# Designing a minibinder against a bacterial HIT domain protein

A histidine sits in a surface loop of our target, a bacterial HIT domain-containing protein. Its ring can donate hydrogen bonds, accept them and offer a flat face for packing. Our starting design, a 72-residue minibinder, gathers polar side chains around it and lays its strands against the neighbouring helices.

Target: MKSDPKECLYCQNNDTLHSLMIEIAQLSVSRVFLFKEQTYRGRCLVAYKDHVNDLFELSDEDRNAFMADVARVTRAMDKAFHPEKINYGAYSDKLSHLHFHLAPKYVDGPDYGSTFQMNPGKVYLSEEEYKQLIDAVKAHL

Starting binder: MKRKIVFDFEDDLFYYFIEEVKVGVDEKEIAYQFYSYNKKKKGYRFRFISKDFEKAKKKAKKFIKRKRKERQ

The two are predicted to dock like this:
């Protein structure tokens, strides 16, 4: 298999996970996180609840439930942040556990009109700022 | 119809506003979201959410005052 659950940060709920993101909620079949790197302000992740390496491994029912969870999160992000667009990215070459990066894009913001950067490493917020973003997403879930 | 603005302030560079929104699983609760809008860049920025209108308004006025001081 492409990755081992024992080495997966989502499955292990390990210190690496906590260094990268903050859990917002658990939905029907997923866990929702705020990414700590906030170049695309409001960027979240949605990870499938179990260790599954790709969308095609899920039954139709589970896949549809997962994508419903993804849409629920992006709808909440839209209501909270009013981005011009949301970019959806399922880039998992290094960590196969099924997840989407959800990157809000703003007309006056970075990389509007182009692909978002997976790991910019440039923008980190205060604890209060993280709290406000999390509270806003939670309020619309 | 979509956006209910319950407080605003505008100067030559920014439009600031509080939107009243429905929140919660069944959308029976009310909250207040504060934004700044840069009129030159045409960009919104979410700043905070509060369930208390008077607290939201007070916090918004403090934010606006501080931001305008920073420009002087």
């Amino acid at each position: 298999m492409k990755s081992d659950p024992k080495e997966c940060l989502y499955c292990q709920n390990n210190d690496t996970l906590h260094s990268l993101m903050i859990e917002i909620a658990q939905l029907s079949v997923s866990r929702v996180f705020l990414f700590k790197e906030q170049t695309y302000r409001g960027r979240c992740l949605v990870a499938y609840k179990d260790h599954v390496n790709d969308l095609f491994e899920l039954s139709d029912e589970d896949r549809n439930a997962f994508m419903a969870d993804v849409a629920r999160v992006t709808r909440a992000m839209d209501k909270a942040f009013h981005p011009e667009k949301i970019n959806y990215g399922a880039y998992s070459d290094k960590l196969s556990h099924l997840h989407f990066h959800l990157a809000p894009k703003y007309v006056d913001g970075p990389d509007y009109g182009s692909t978002f950067q997976m790991n910019p490493g440039k923008v980190y917020l205060s604890e209060e700022e993280y709290k406000q973003l999390i509270d806003a997403v939670k309020a619309h879930l | 119809m979509k956006r209910k603005i319950v407080f605003d302030f505008e100067d030559d560079l920014f439009y600031y506003f509080i939107e009243e929104v429905k929140v919660g699983v069944d959308e029976k609760e009310i909250a207040y979201q504060f934004y700044s809008y840069n009129k030159k860049k045409k960009g919104y920025r979410f700043r905070f959410i509060s369930k208390d209108f008077e607290k939201a308004k007070k916090k918004a006025k403090k934010f606006i005052k501080r931001k305008r001081k920073e420009r002087q």

None of these binders was made or assayed, so every structure and outcome here is computed. Each step mutates the parent, meaning the best design so far, and is judged against it. Mutations always refer to the binder, and the target's loop histidine is H82.

## Step 1: V23I + Q33V

Binder V23, on strand 2, rests against target A139. On strand 3, Q33 hydrogen-bonds to target H140 and the backbone of K79. Does the binder do better with V23I + Q33V?

Prediction: No, binding is expected to be far worse. The variant finds no convincing place on the target, and this pair alone cannot show which mutation is responsible.

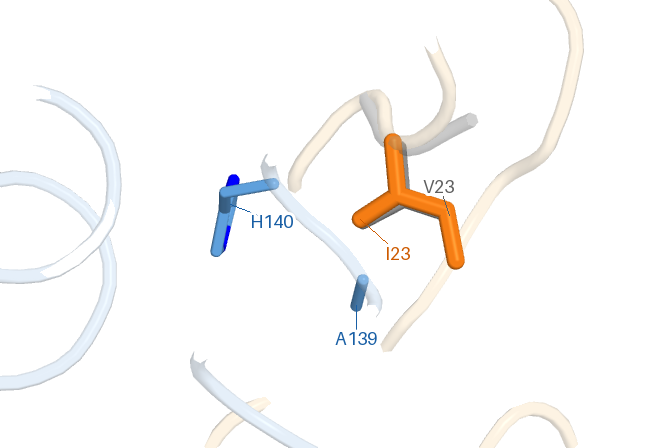
V23I laid onto the parent's pose near target A139 and H140, with the old side chain gray, the new one orange and target residues blue. The close-ups each come from a single predicted structure, whose polar contacts are dashed; a bond that most other predictions lack is treated as absent in the text.

## Step 2: Q33V

Here only Q33 changes, the glutamine linking target K79 and H140. Is Q33V tolerated without loss of predicted affinity?

Prediction: No, much of the computed affinity is lost. Again no reliable complex emerges, so Q33V is enough to account for step 1. Valine's short, nonpolar side chain cannot make the glutamine's hydrogen bonds, which probably anchor the strand.

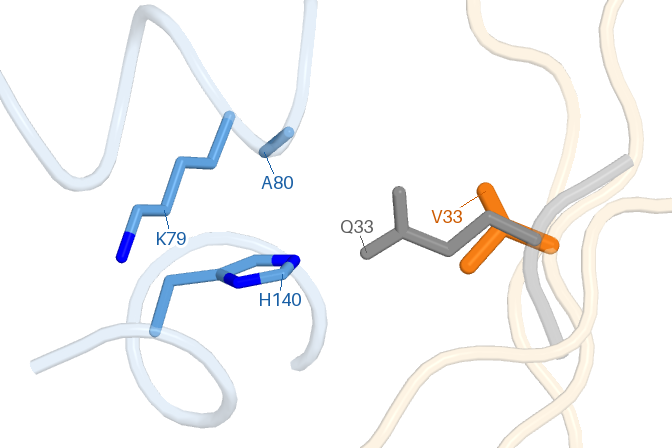
Q33V beside target K79, A80 and H140.

## Step 3: G24L + K41R + R45L

Binder G24, in a loop, bonds backbone to backbone with target A139. Binder K41, in another loop, leans on target D108, while R45 on strand 4 forms a salt bridge with that aspartate. Would G24L + K41R + R45L make a stronger or a weaker candidate?

Prediction: Far weaker, by the model's account. No binding arrangement can be trusted. Leucine may remove a useful charge at 45 or restrict the backbone at 24, but these effects cannot be separated.

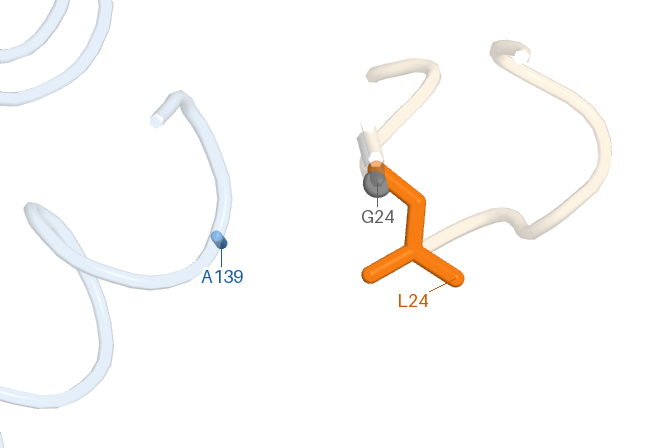
G24L beside target A139.

## Step 4: R3H + G24Y

Binder R3, in a loop, lies against target H82 and hydrogen-bonds to it, while G24 holds the backbone of target A139. Does R3H + G24Y improve modelled binding?

Prediction: No, it is predicted to be far worse. H3 still touches H82 but loses the hydrogen bond. Y24 keeps the backbone bond and adds packing against A139, and binder K59 gains a salt bridge to target E128. Extra contacts evidently guarantee nothing, and the lost bond or the loss of glycine's flexibility may outweigh them.

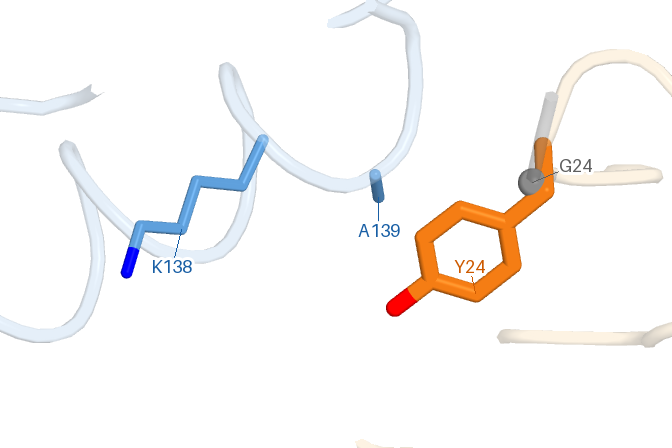
G24Y beside target K138 and A139.

## Step 5: G24D + Y35F

Binder Y35, on strand 3, packs against target H82 and hydrogen-bonds to both H82 and the A80 backbone. G24 bonds to target A139. Is G24D + Y35F tolerated?

Prediction: No, modelled affinity falls. D24 retains the backbone bond. F35 sits against target F81 and H82, and binder Y44 also reaches H82, but the tyrosine's hydrogen bonds at 35 are gone. The missing hydroxyl is a plausible cause, although G24D may contribute.

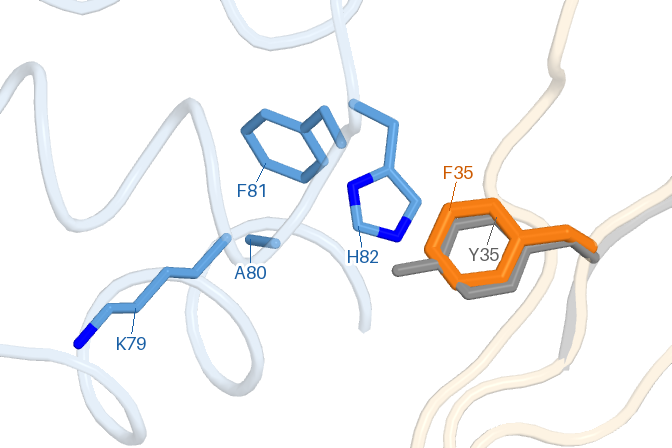
Y35F beside target K79, A80, F81 and H82.

## Step 6: Y37K + G43S

Binder Y37, on strand 3, has no lasting contact with the target, and loop residue G43 only grazes target D108. Would Y37K + G43S give a stronger or a weaker candidate?

Prediction: Stronger, the calculation suggests, and this becomes the parent. S43 settles against target Y106, and the backbones of binder K42 and S43 both hydrogen-bond to D108. K37 stays out of the interface. A better-seated loop is the likely explanation, though neither mutation is tried alone.

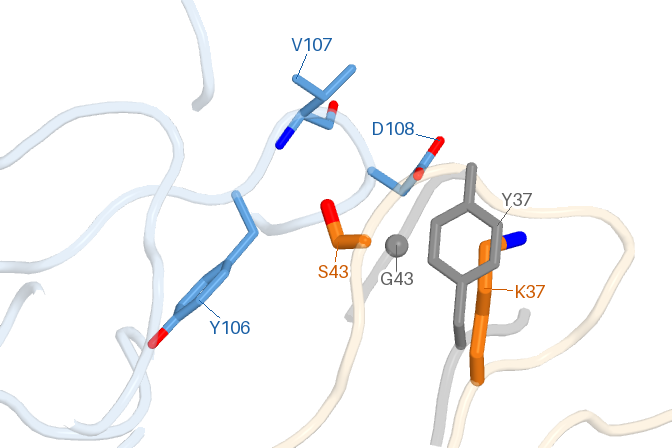
G43S and Y37K, with target Y106, V107 and D108.

## Step 7: V23R + K42Q + S43H

Binder K42 and S43 touch target V107 and Y106 respectively, and both hold D108 through their backbones. V23 meets target A139. Does the binder do better with V23R + K42Q + S43H?

Prediction: No, computed binding is far worse. There is no dependable complex to inspect. Histidine might crowd the loop, or arginine might suit the small nonpolar A139 poorly, but no single mutation can be blamed.

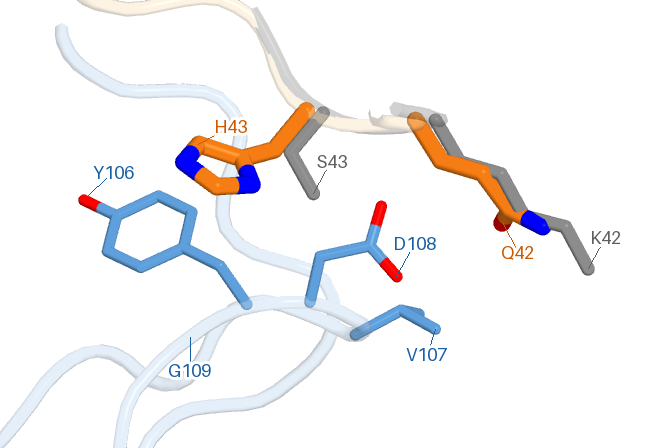
S43H and K42Q beside target Y106, V107, D108 and G109.

## Step 8: K59R

In the parent, K59 on helix 1 forms a salt bridge with target E128. Is K59R tolerated?

Prediction: Yes, with predicted affinity about unchanged. Arginine makes the same bridge, suggesting that either positive side chain serves. The parent keeps K59.

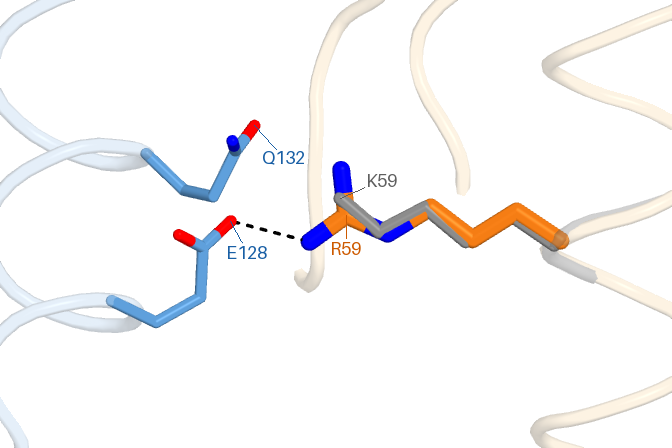
K59R beside target E128 and Q132.

## Step 9: L13K + R45W + R47Q

Binder R45 now lies near the target's R41, another positive charge. Also on strand 4, R47 just brushes target Q132, while loop residue L13 makes no consistent contact. Would L13K + R45W + R47Q be a stronger or a weaker candidate?

Prediction: Stronger in the model, and all three mutations carry forward. W45 packs against target Y106 and G109, and binder S43 gains packing and hydrogen bonds with D108. K13 remains uninvolved and Q47 marginal. Trading charge repulsion for a broad aromatic surface plausibly helps, although R45W is not isolated.

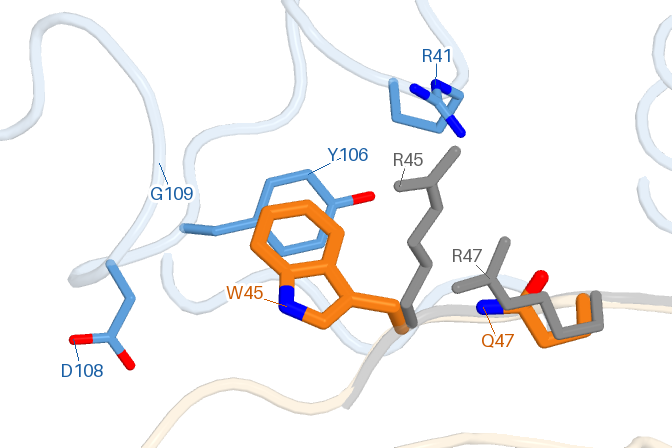
R45W and R47Q, with target R41, Y106, D108 and G109.

## Step 10: K42R

Binder K42 lies along target V107, with its backbone bonded to D108. Does K42R improve modelled binding?

Prediction: No, it is expected to be about the same, so K42 stays. Arginine preserves both contacts, probably because a backbone bond and packing along a long side chain are available to either residue.

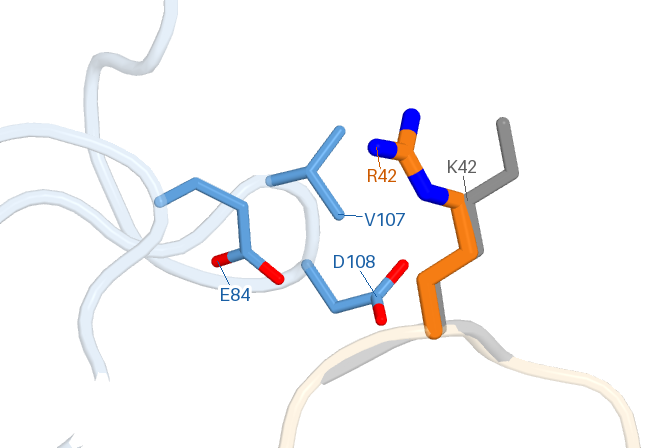
K42R beside target E84, V107 and D108.

## Step 11: R3Q

Binder R3 still offers target H82 both packing and a hydrogen bond. Is R3Q tolerated?

Prediction: Yes, and computed affinity even improves, making this the parent. Q3 keeps the hydrogen bond without the packing, and binder S43 loses a bond to target E84. These contacts do not explain the gain. Perhaps a neutral amide suits H82 better than a charged group, while supplying the bond that H3 lacks in step 4.

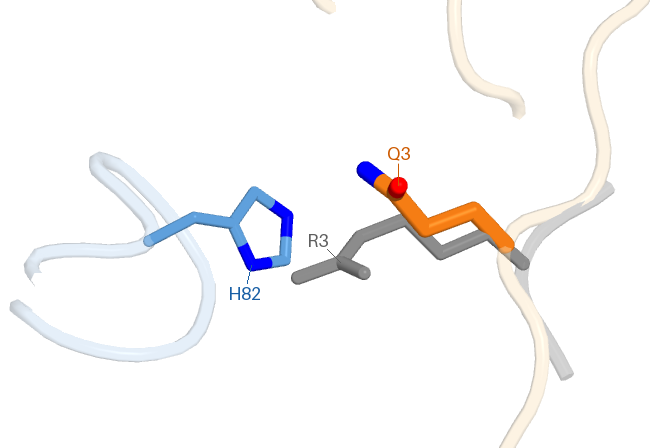
R3Q beside target H82.

## Step 12: E19H

Binder E19, on strand 2, also presses against target H82 and hydrogen-bonds to it. Would E19H make a stronger or a weaker candidate?

Prediction: Weaker, as modelled. H19 hardly reaches H82, and the bond from binder Q3 disappears too. The glutamate seems to partner the histidine while helping to organize the polar groups around it.

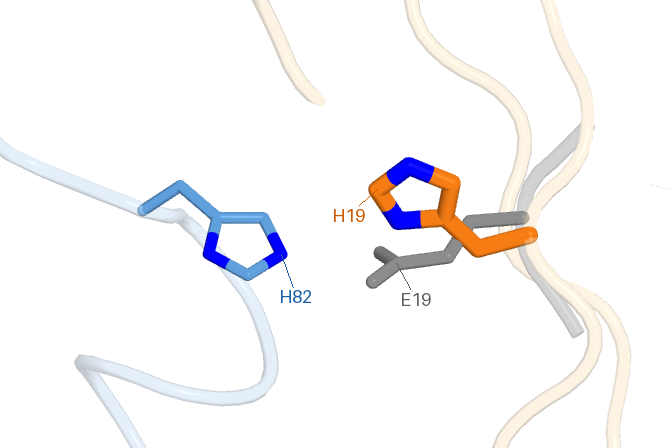
E19H beside target H82.

## Step 13: V23I + Q47Y

Binder V23 sits on target A139, and Q47 skims target Q132. Does the binder do better with V23I + Q47Y?

Prediction: No, predicted binding is worse. Both larger residues simply repeat the old contacts. Elsewhere, W45 loses its packing against target Y106 and G109, while S43 picks up Y106. The added bulk may shift the binder enough to unseat the tryptophan, though either mutation could be responsible.

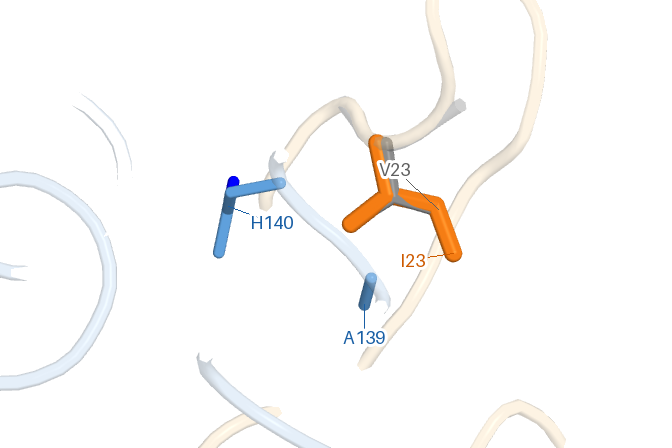
V23I beside target A139 and H140.

## Step 14: S43Y

Binder S43 nestles against target D108, hydrogen-bonding to its side chain and to the backbones of V107 and D108. Is S43Y tolerated?

Prediction: No, affinity is predicted to drop. Y43 spreads over target Y106, D108 and G109 but makes none of those bonds. Binder K42 replaces K41 against D108, and W45 loses G109. A small hydroxyl-bearing residue apparently fits this loop better than a large ring.

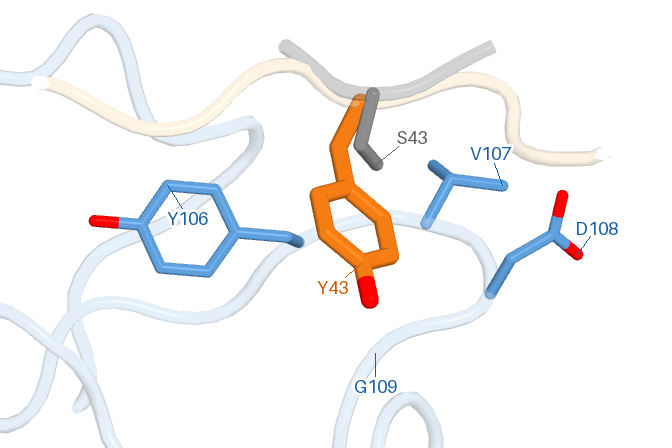
S43Y beside target Y106, V107, D108 and G109.

## Step 15: Y35Q + Y44F + I49M

Binder Y35 bonds to target A80 and H82 and, like loop residue Y44, packs against H82. On strand 4, I49 covers target D135 and A136 while its backbone bonds to Q132. Would Y35Q + Y44F + I49M be a stronger or a weaker candidate?

Prediction: Far weaker, the model suggests. Q35 keeps the A80 bond but lets go of H82, which F44 still touches. M49 retains the Q132 bond and now lies on A136 and A139. Binder S43 loosens its hold on D108 and meets Y106, which W45 loses. As in step 5, losing Y35 is a reasonable suspect, but other mutations accompany it.

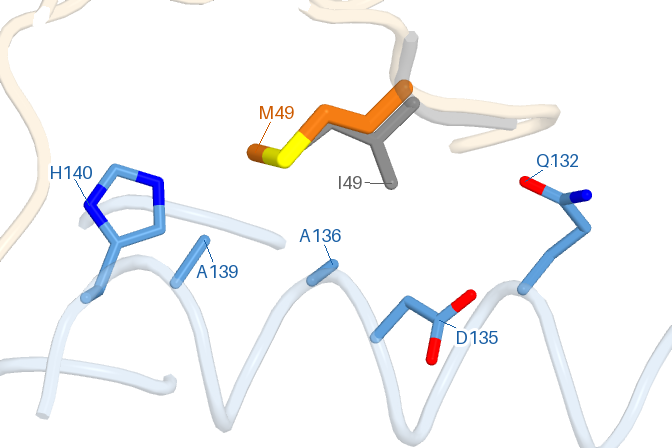
I49M beside target Q132, D135, A136, A139 and H140.

## Step 16: E27D

Binder E27, in a loop, forms a salt bridge with target K79. Does E27D improve modelled binding?

Prediction: No, computed binding is about the same, and E27 stays. The shorter aspartate still reaches K79, probably because the loop and the lysine are flexible enough to absorb the difference.

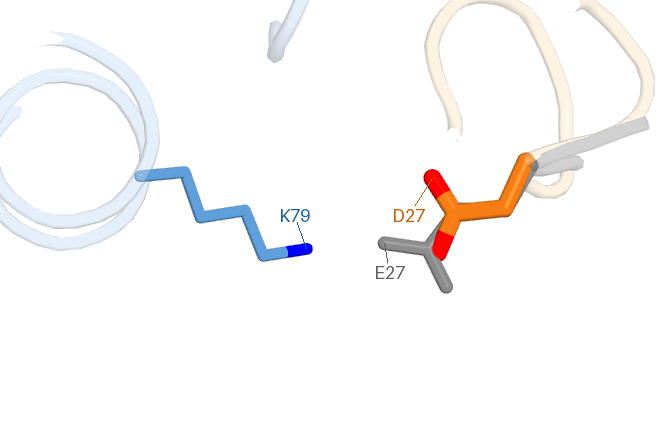
E27D beside target K79.

## Step 17: Q33V

The parent has changed since step 2, but its Q33 still links target H140 with the K79 backbone. Is Q33V tolerated in this setting?

Prediction: No, the expected loss of affinity is again large. This time a complex can be modelled, in which V33 makes no sustained contact and binder Q3 loses its bond to target H82. Improvements elsewhere do not appear to replace the glutamine's link.

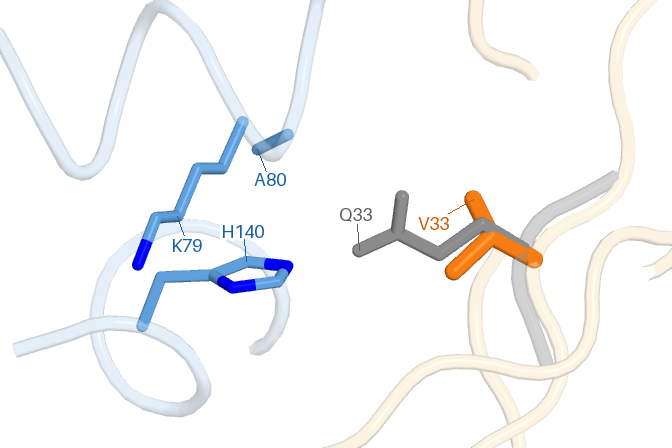
Q33V beside target K79, A80 and H140.

## Step 18: Q33R

Binder Q33 reaches target K79 and H140 with a neutral amide. Arginine is also polar, but longer and charged. Would Q33R make a stronger or a weaker candidate?

Prediction: Far weaker by computation, with no credible placement on the target. Together with the valine results, this suggests that the site needs glutamine's length and its ability to both donate and accept hydrogen bonds.

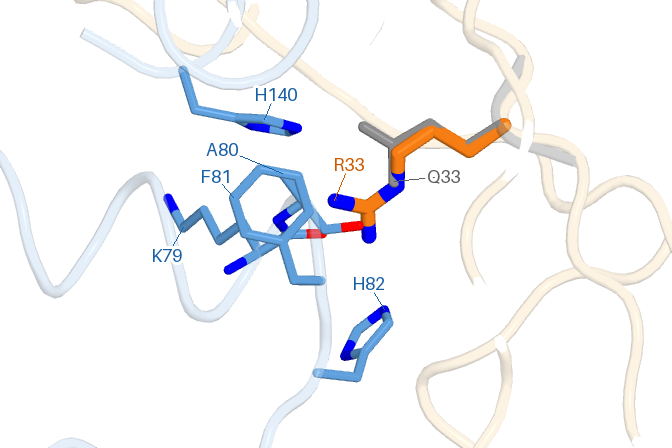
Q33R laid onto the parent's pose near target K79, A80, F81, H82 and H140.

## The final design: R3Q + L13K + Y37K + G43S + R45W + R47Q

The best design is the one from step 11, which also carries the mutations from steps 6 and 9. It is predicted to bind far better than the start, and its interface is modelled with confidence.

Final binder: MKQKIVFDFEDDKFYYFIEEVKVGVDEKEIAYQFYSKNKKKKSYWFQFISKDFEKAKKKAKKFIKRKRKERQ

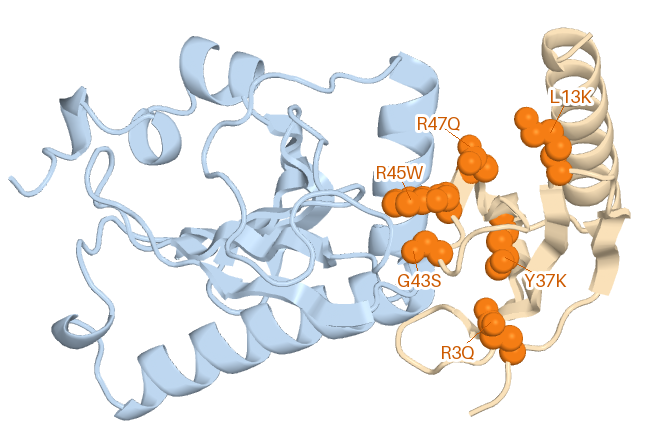
The whole final complex, with the target pale blue, the binder pale orange and side chains that differ from the start shown as orange spheres.

## What this target wants

The predictions favor precisely placed polar groups. The clearest case is binder Q33, which links the target's K79 backbone to H140 and tolerates neither valine nor arginine. Around target H82, they favor a neutral glutamine at binder position 3, glutamate at 19 and probably tyrosine at 35, which supplies both a ring and a hydroxyl.

Along the target loop from Y106 to G109, the favored binder has a small, hydrogen-bonding serine at 43 and a broad tryptophan at 45, although both arrive alongside other mutations. Binder V21, V23, F46, F48 and I49 provide nonpolar packing along the target helix spanning Q132 to H140, but none is tested alone. Charged positions look more forgiving, accepting either acid at 27 and lysine or arginine at 42 and 59.

The predictions argue against giving up hydrogen bonds for extra packing, placing a large ring at 43 or replacing E19 with histidine. More tentatively, they discourage enlarging V23, replacing G24 or leaving a positive charge beside the target's R41.